A tryptophan just short of the target's C-terminus lay at the center of this binding site, in a loop surrounded by nanobody side chains. The target was a type II toxin-antitoxin system HicA family toxin from Bacillota. All the complexes here were modeled, and all binding outcomes were predicted from them rather than measured.

Target sequence: MSQWEKLLQSIRNNPKSVRYDELDKVLRNTGFERKQSGKGSSHYRYVLGTDQIVVPRHGNHVKEVYVKQVIEILSQKGWI

Starting nanobody, numbered sequentially rather than by an antibody scheme: EVQLVESGGGLVQAGGSLRLSCVASGITDELGRMAWYRQPPGNERDWVATINKEKTNYADSVKGRFTVSRDNAKNTLYLQMNSLEPEDTATYYCWDFSHLIWGQGTLVTVSS

Here is the predicted structure of the unmutated complex.
Amino acid sequence: MSQWEKLLQSIRNNPKSVRYDELDKVLRNTGFERKQSGKGSSHYRYVLGTDQIVVPRHGNHVKEVYVKQVIEILSQKGWI
Amino acid sequence: EVQLVESGGGLVQAGGSLRLSCVASGITDELGRMAWYRQPPGNERDWVATINKEKTNYADSVKGRFTVSRDNAKNTLYLQMNSLEPEDTATYYCWDFSHLIWGQGTLVTVSS
């Protein structure tokens, strides 16, 4: 099992303990393009076609609600 | 080393059909989870379809018109595109989940 596959499994199993850099890697590896939000934003925006995910960056971790949004989108696309 | 090469793109009239191929080389096992993506000229990359074993998922914009299939003996992923519309004009890429590898893309242009 690759490190990439282990990362996905970890996020699915423990969405309460996910670092921003981990979620960023998953989004970029599944085809999302990271866009910088406007002036002084603490949020990163990820775009794939009509799908848009905003991930707030406060410290090293991402709140569970945003992790679950990512998990749902990946599930709908058949990645998980 | 795994490589993906797409082919089958070209110019087609609206309402027409094309079949794209994605040949994987350097695979020692059968193909795993794979996908088709597309990027319209000057626009964001978009997801088209995913195949995992027997299960397929499609973007709403292509459901009923596009079909993903594969031939594991040839390590080839296919995208059958029917009832093409000008909005389907894009460079189409295949993608391999396990190796995180993109192909170089094949251009499809649909004229009205």

At the start, binder residues R33, A35, Y37, T50, W95 and F97 gathered around that tryptophan, the target's W79. In CDR3, F97 and L100 also met the target's helical W4, while framework residues 44 to 47 lay along its V47, L48 and G49. Every swap below was made in the binder.

The first trial combined T50W and N57E in CDR2 with L100V. Compared with the starting design, this binder showed a large predicted loss of affinity. T50 had hydrogen-bonded to the backbone of the target's K77, N57 had rested against K77, and L100 against W4 and N29. The variant had no reliable pose, and no single swap could be blamed.

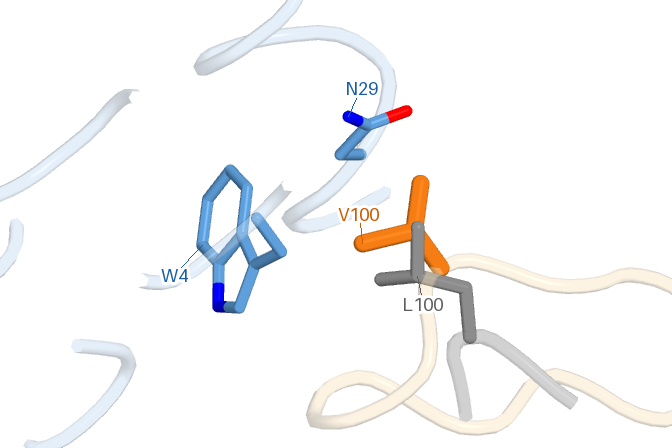
L100V beside the target's W4 and N29, with the old side chain gray, the new one orange and target residues blue. Each close-up shows one of several predicted models, with close polar atoms joined by dashes; the text counts only contacts that most of the models share.

The second trial made L100Q alone. Its predicted affinity trailed far behind that of the starting design, again without a dependable pose. A polar amide was probably a poor substitute for leucine against the ring of the target's W4.

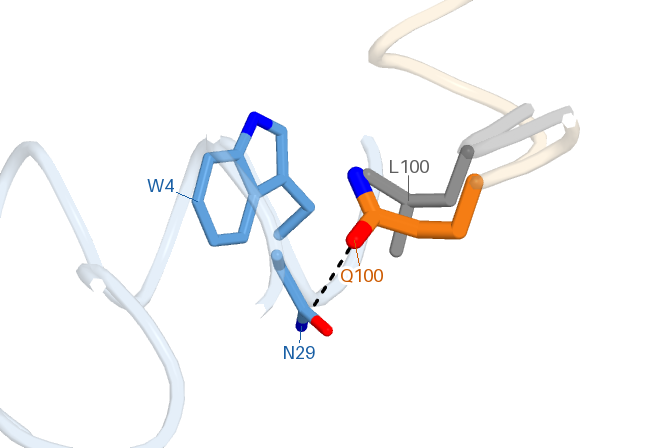
L100Q with the target's W4 and N29.

For L100F, the third trial, the prediction was a steep decline. Phenylalanine is hydrophobic too, yet the model could not place this binder with confidence. The spot by the target's W4 and N29 seemed to demand leucine's size and shape as well.

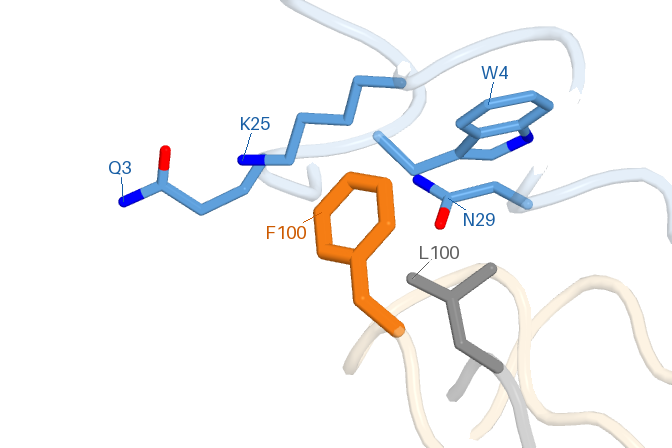
L100F with the target's Q3, W4, K25 and N29.

The fourth trial made S98L in CDR3. Per the model, it probably enhanced recognition of the target, and this became the best design so far. Serine and leucine both only grazed the target's S2 and E5, so the contacts did not explain the gain.

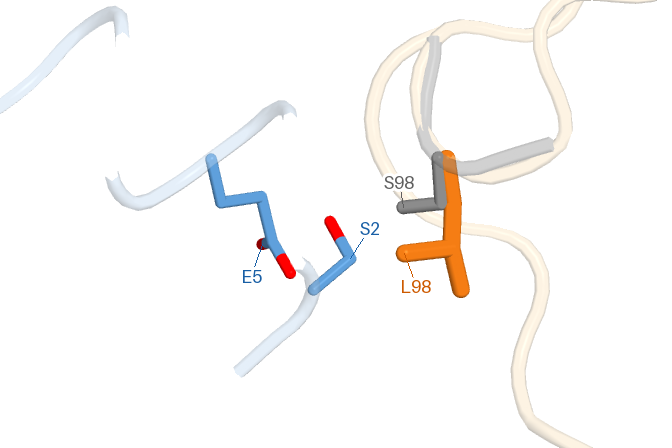
S98L with the target's S2 and E5.

Next came T50D, F97I and L98D together, and predicted binding worsened greatly. No trustworthy pose emerged. The swaps removed the aromatic ring lying against the target's W4, L8 and W79 region and added two negative charges, one near its E5, where repulsion may have contributed.

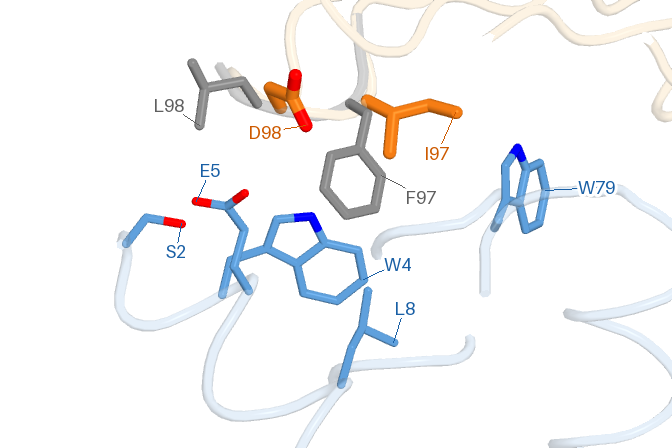
F97I and L98D laid onto the earlier design's pose, with the target's S2, W4, E5, L8 and W79.

Against the best design so far, the binder carrying T50G, F97I and L98Q showed a large computed loss of affinity. G50 gave up threonine's hydrogen bonds to the target's K77 and W79. I97 held on to W4 and touched W79 but no longer reached E5 or L8, although Q98 lay against E5. The binder's R45 also lost its hold on the target's L48 and G49, suggesting that the disturbance had spread.

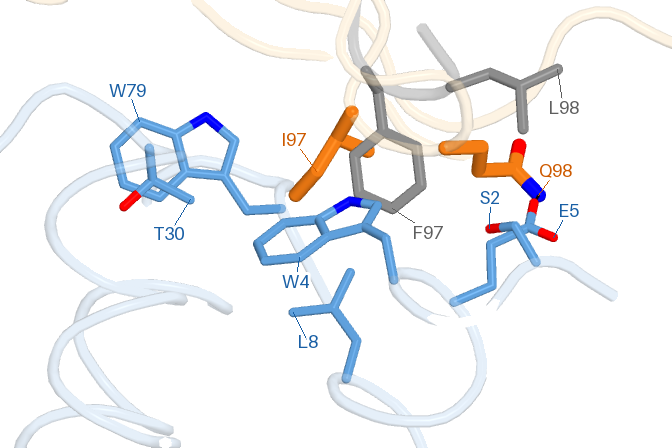
F97I and L98Q with the target's S2, W4, E5, L8, T30 and W79.

The affinity predicted for N57Q, F97L and L100S together fell far short of the best design so far. Q57 lacked asparagine's hydrogen bond to the backbone of the target's Q76, L97 missed E5 and L8, and S100 only brushed W4. Shrinking two neighboring hydrophobic side chains was a plausible cause, though this trial could not separate the swaps.

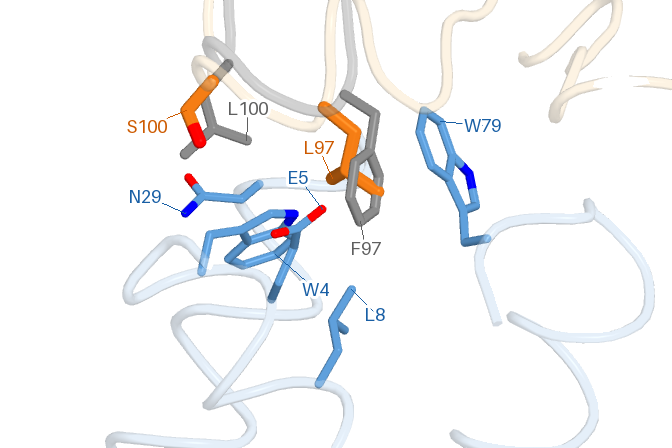
F97L and L100S with the target's W4, E5, L8, N29 and W79.

For F97N alone, the prediction was a decline. Asparagine touched the target's W4 and W79, but the backbone hydrogen bond to W4 and the contacts with E5 and L8 were gone. The binder's Y37 and W95 gained contacts while E44 and R45 lost some. A small polar group apparently could not fill the space the ring had occupied.

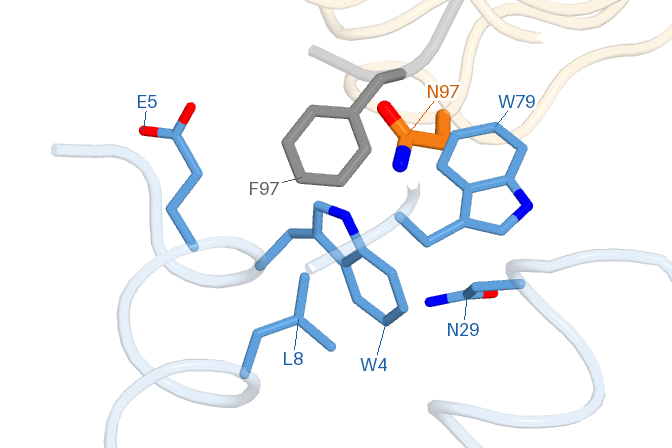
F97N with the target's W4, E5, L8, N29 and W79.

The ninth trial brought M34T in CDR1 together with T50S and E54D in CDR2. Per the model, they probably improved recognition, and all three were carried forward. S50 kept the hydrogen bond to the backbone of the target's K77 and still lay against W79, though it lost the G78 contact and the hydrogen bond to W79. T34 grazed W79, position 54 made no lasting contact before or after, and the binder's W95 gained a contact with the target's T30. The credit could not be divided among the swaps.

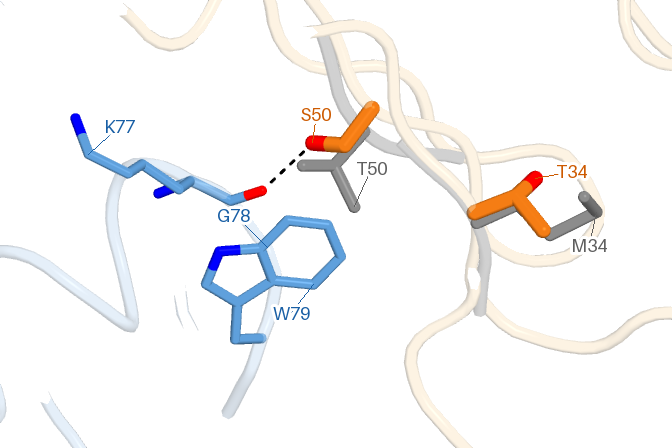
T50S and M34T with the target's K77, G78 and W79.

Then came L100G, and predicted binding worsened sharply, with no convincing pose. Glycine left no side chain to cover the target's W4 and N29, and it may also have loosened CDR3.

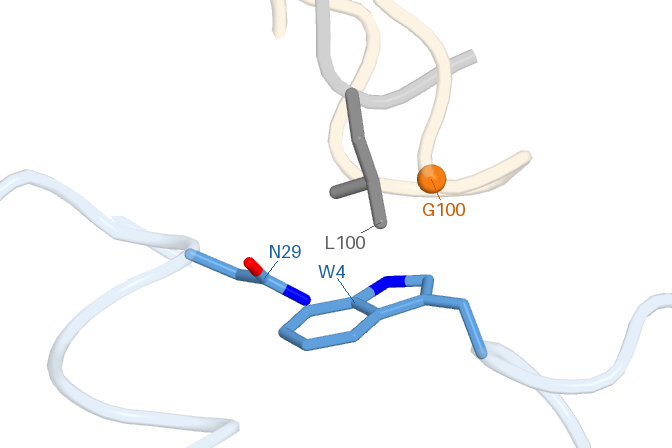
L100G with the target's W4 and N29.

Compared with the best design so far, the binder carrying L98V showed a predicted loss of affinity. Leucine had by now settled against the target's E5, whereas valine made no steady contact. Being a carbon shorter, it probably could not reach.

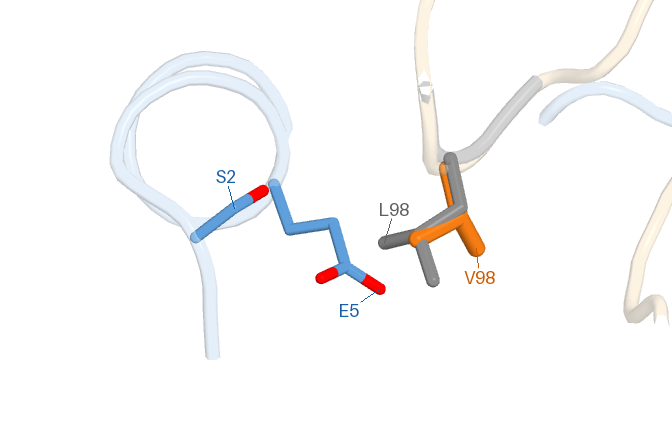
L98V with the target's S2 and E5.

The computed affinity conferred by N52T, in CDR2, exceeded that of the best design so far, and the swap was kept. Asparagine had made no lasting contact, and threonine only skimmed the target's G78. However, the binder's R33 gained a hydrogen bond to the G78 backbone, even as Y37 and N57 lost contacts with the target's W79 and K77. The benefit may have been indirect, with a compact neighbor letting R33 settle onto the loop.

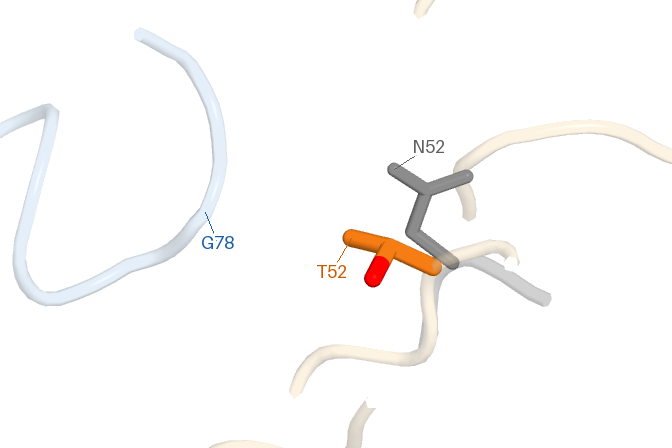
N52T with the target's G78.

For A35T, S50M and L100T together, the prediction was a severe decline, and the pose was unresolved. A35 and S50 had both sat against the target's W79, where larger side chains may not have fitted. Methionine also lacked serine's hydroxyl, and losing L100 had been costly by itself in earlier trials.

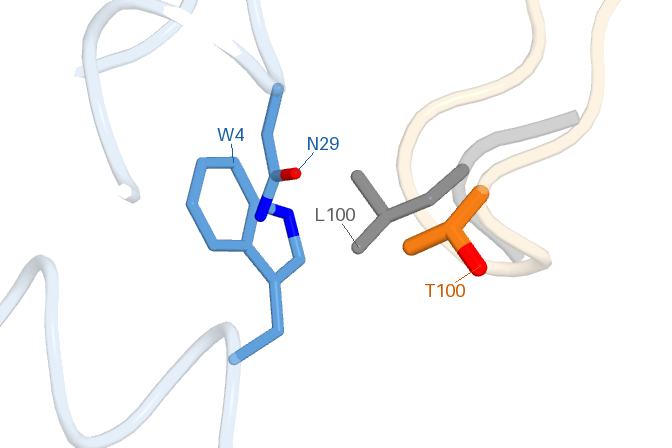
L100T laid onto the earlier design's pose, with the target's W4 and N29.

Per the model, the combination of R33Q, A35S and F97I probably did great harm to recognition. No reliable pose was found. All three original residues had touched the target's W79, and R33 had hydrogen-bonded to the backbone of G78 and W79, so several supports for one loop changed at once.

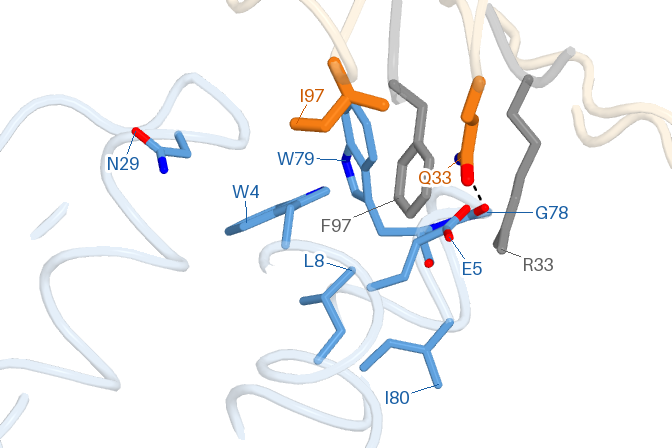
F97I and R33Q with the target's W4, E5, L8, N29, G78, W79 and I80.

The next swap was T52R, and predicted binding worsened. R52 formed its own hydrogen bond to the backbone of the target's G78, and the binder's Y37 and N57 regained their contacts, but R33 lost its bond to G78. The two arginines may have competed for the same backbone. As with asparagine at 52, weaker predicted binding went with the absence of that R33 bond.

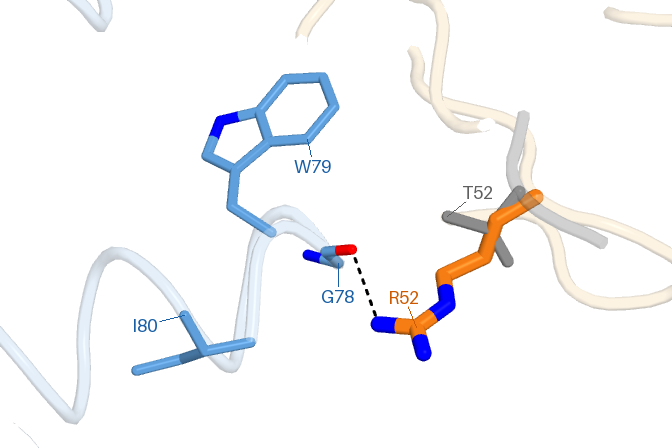
T52R with the target's G78, W79 and I80.

Compared with the best design so far, the binder carrying F97T showed a large predicted loss of affinity. Threonine touched only the target's W79, abandoning W4 and L8. The binder's R33 lost its bond to G78, R45 came off L48, and E44 moved close to the target's like-charged E33. The ring had apparently helped seat the whole nanobody.

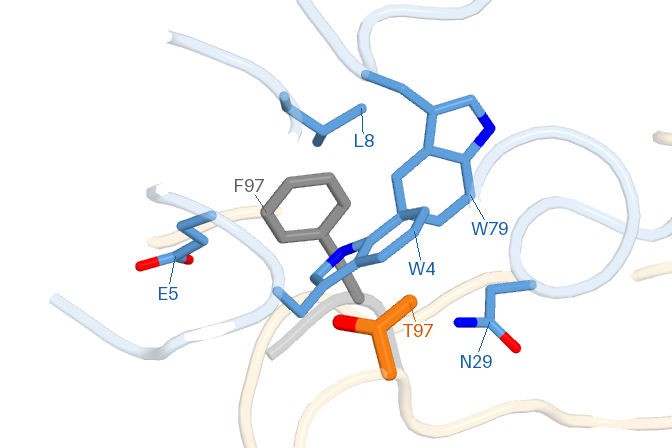
F97T with the target's W4, E5, L8, N29 and W79.

The best design overall came from the N52T trial and carried M34T, T50S, N52T, E54D and S98L. It was predicted to bind far better than the start, with a confidently modeled interface.

Final sequence: EVQLVESGGGLVQAGGSLRLSCVASGITDELGRTAWYRQPPGNERDWVASITKDKTNYADSVKGRFTVSRDNAKNTLYLQMNSLEPEDTATYYCWDFLHLIWGQGTLVTVSS

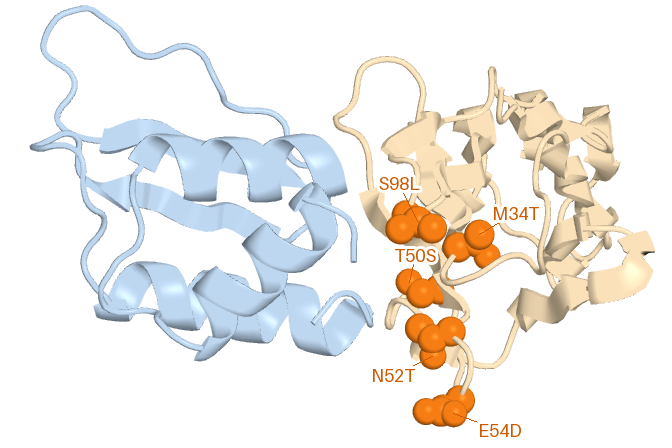
The whole final complex, with the target pale blue, the binder pale orange and side chains that differ from the start as orange spheres.

For this target, the predictions favor a hydrophobic CDR3: phenylalanine at 97 to span the target's W4, L8 and W79, leucine at 100 against W4 and N29, and leucine at 98 to reach E5. Around the target's K77 to W79 loop, they favor a small hydroxyl side chain at 50 and a compact threonine at 52, with R33 bonding to the backbone. R33 and A35 were changed only in combinations, so the case for keeping them is less direct. The binder's Y37, W95 and residues 44 to 47, including a salt bridge from E44 to the target's K35, supplied further contacts but were never varied. The models argue against smaller or polar residues at 97, against polar, aromatic or absent side chains at 100, against valine at 98 and arginine at 52, and, more tentatively, against added bulk beside the target's W79.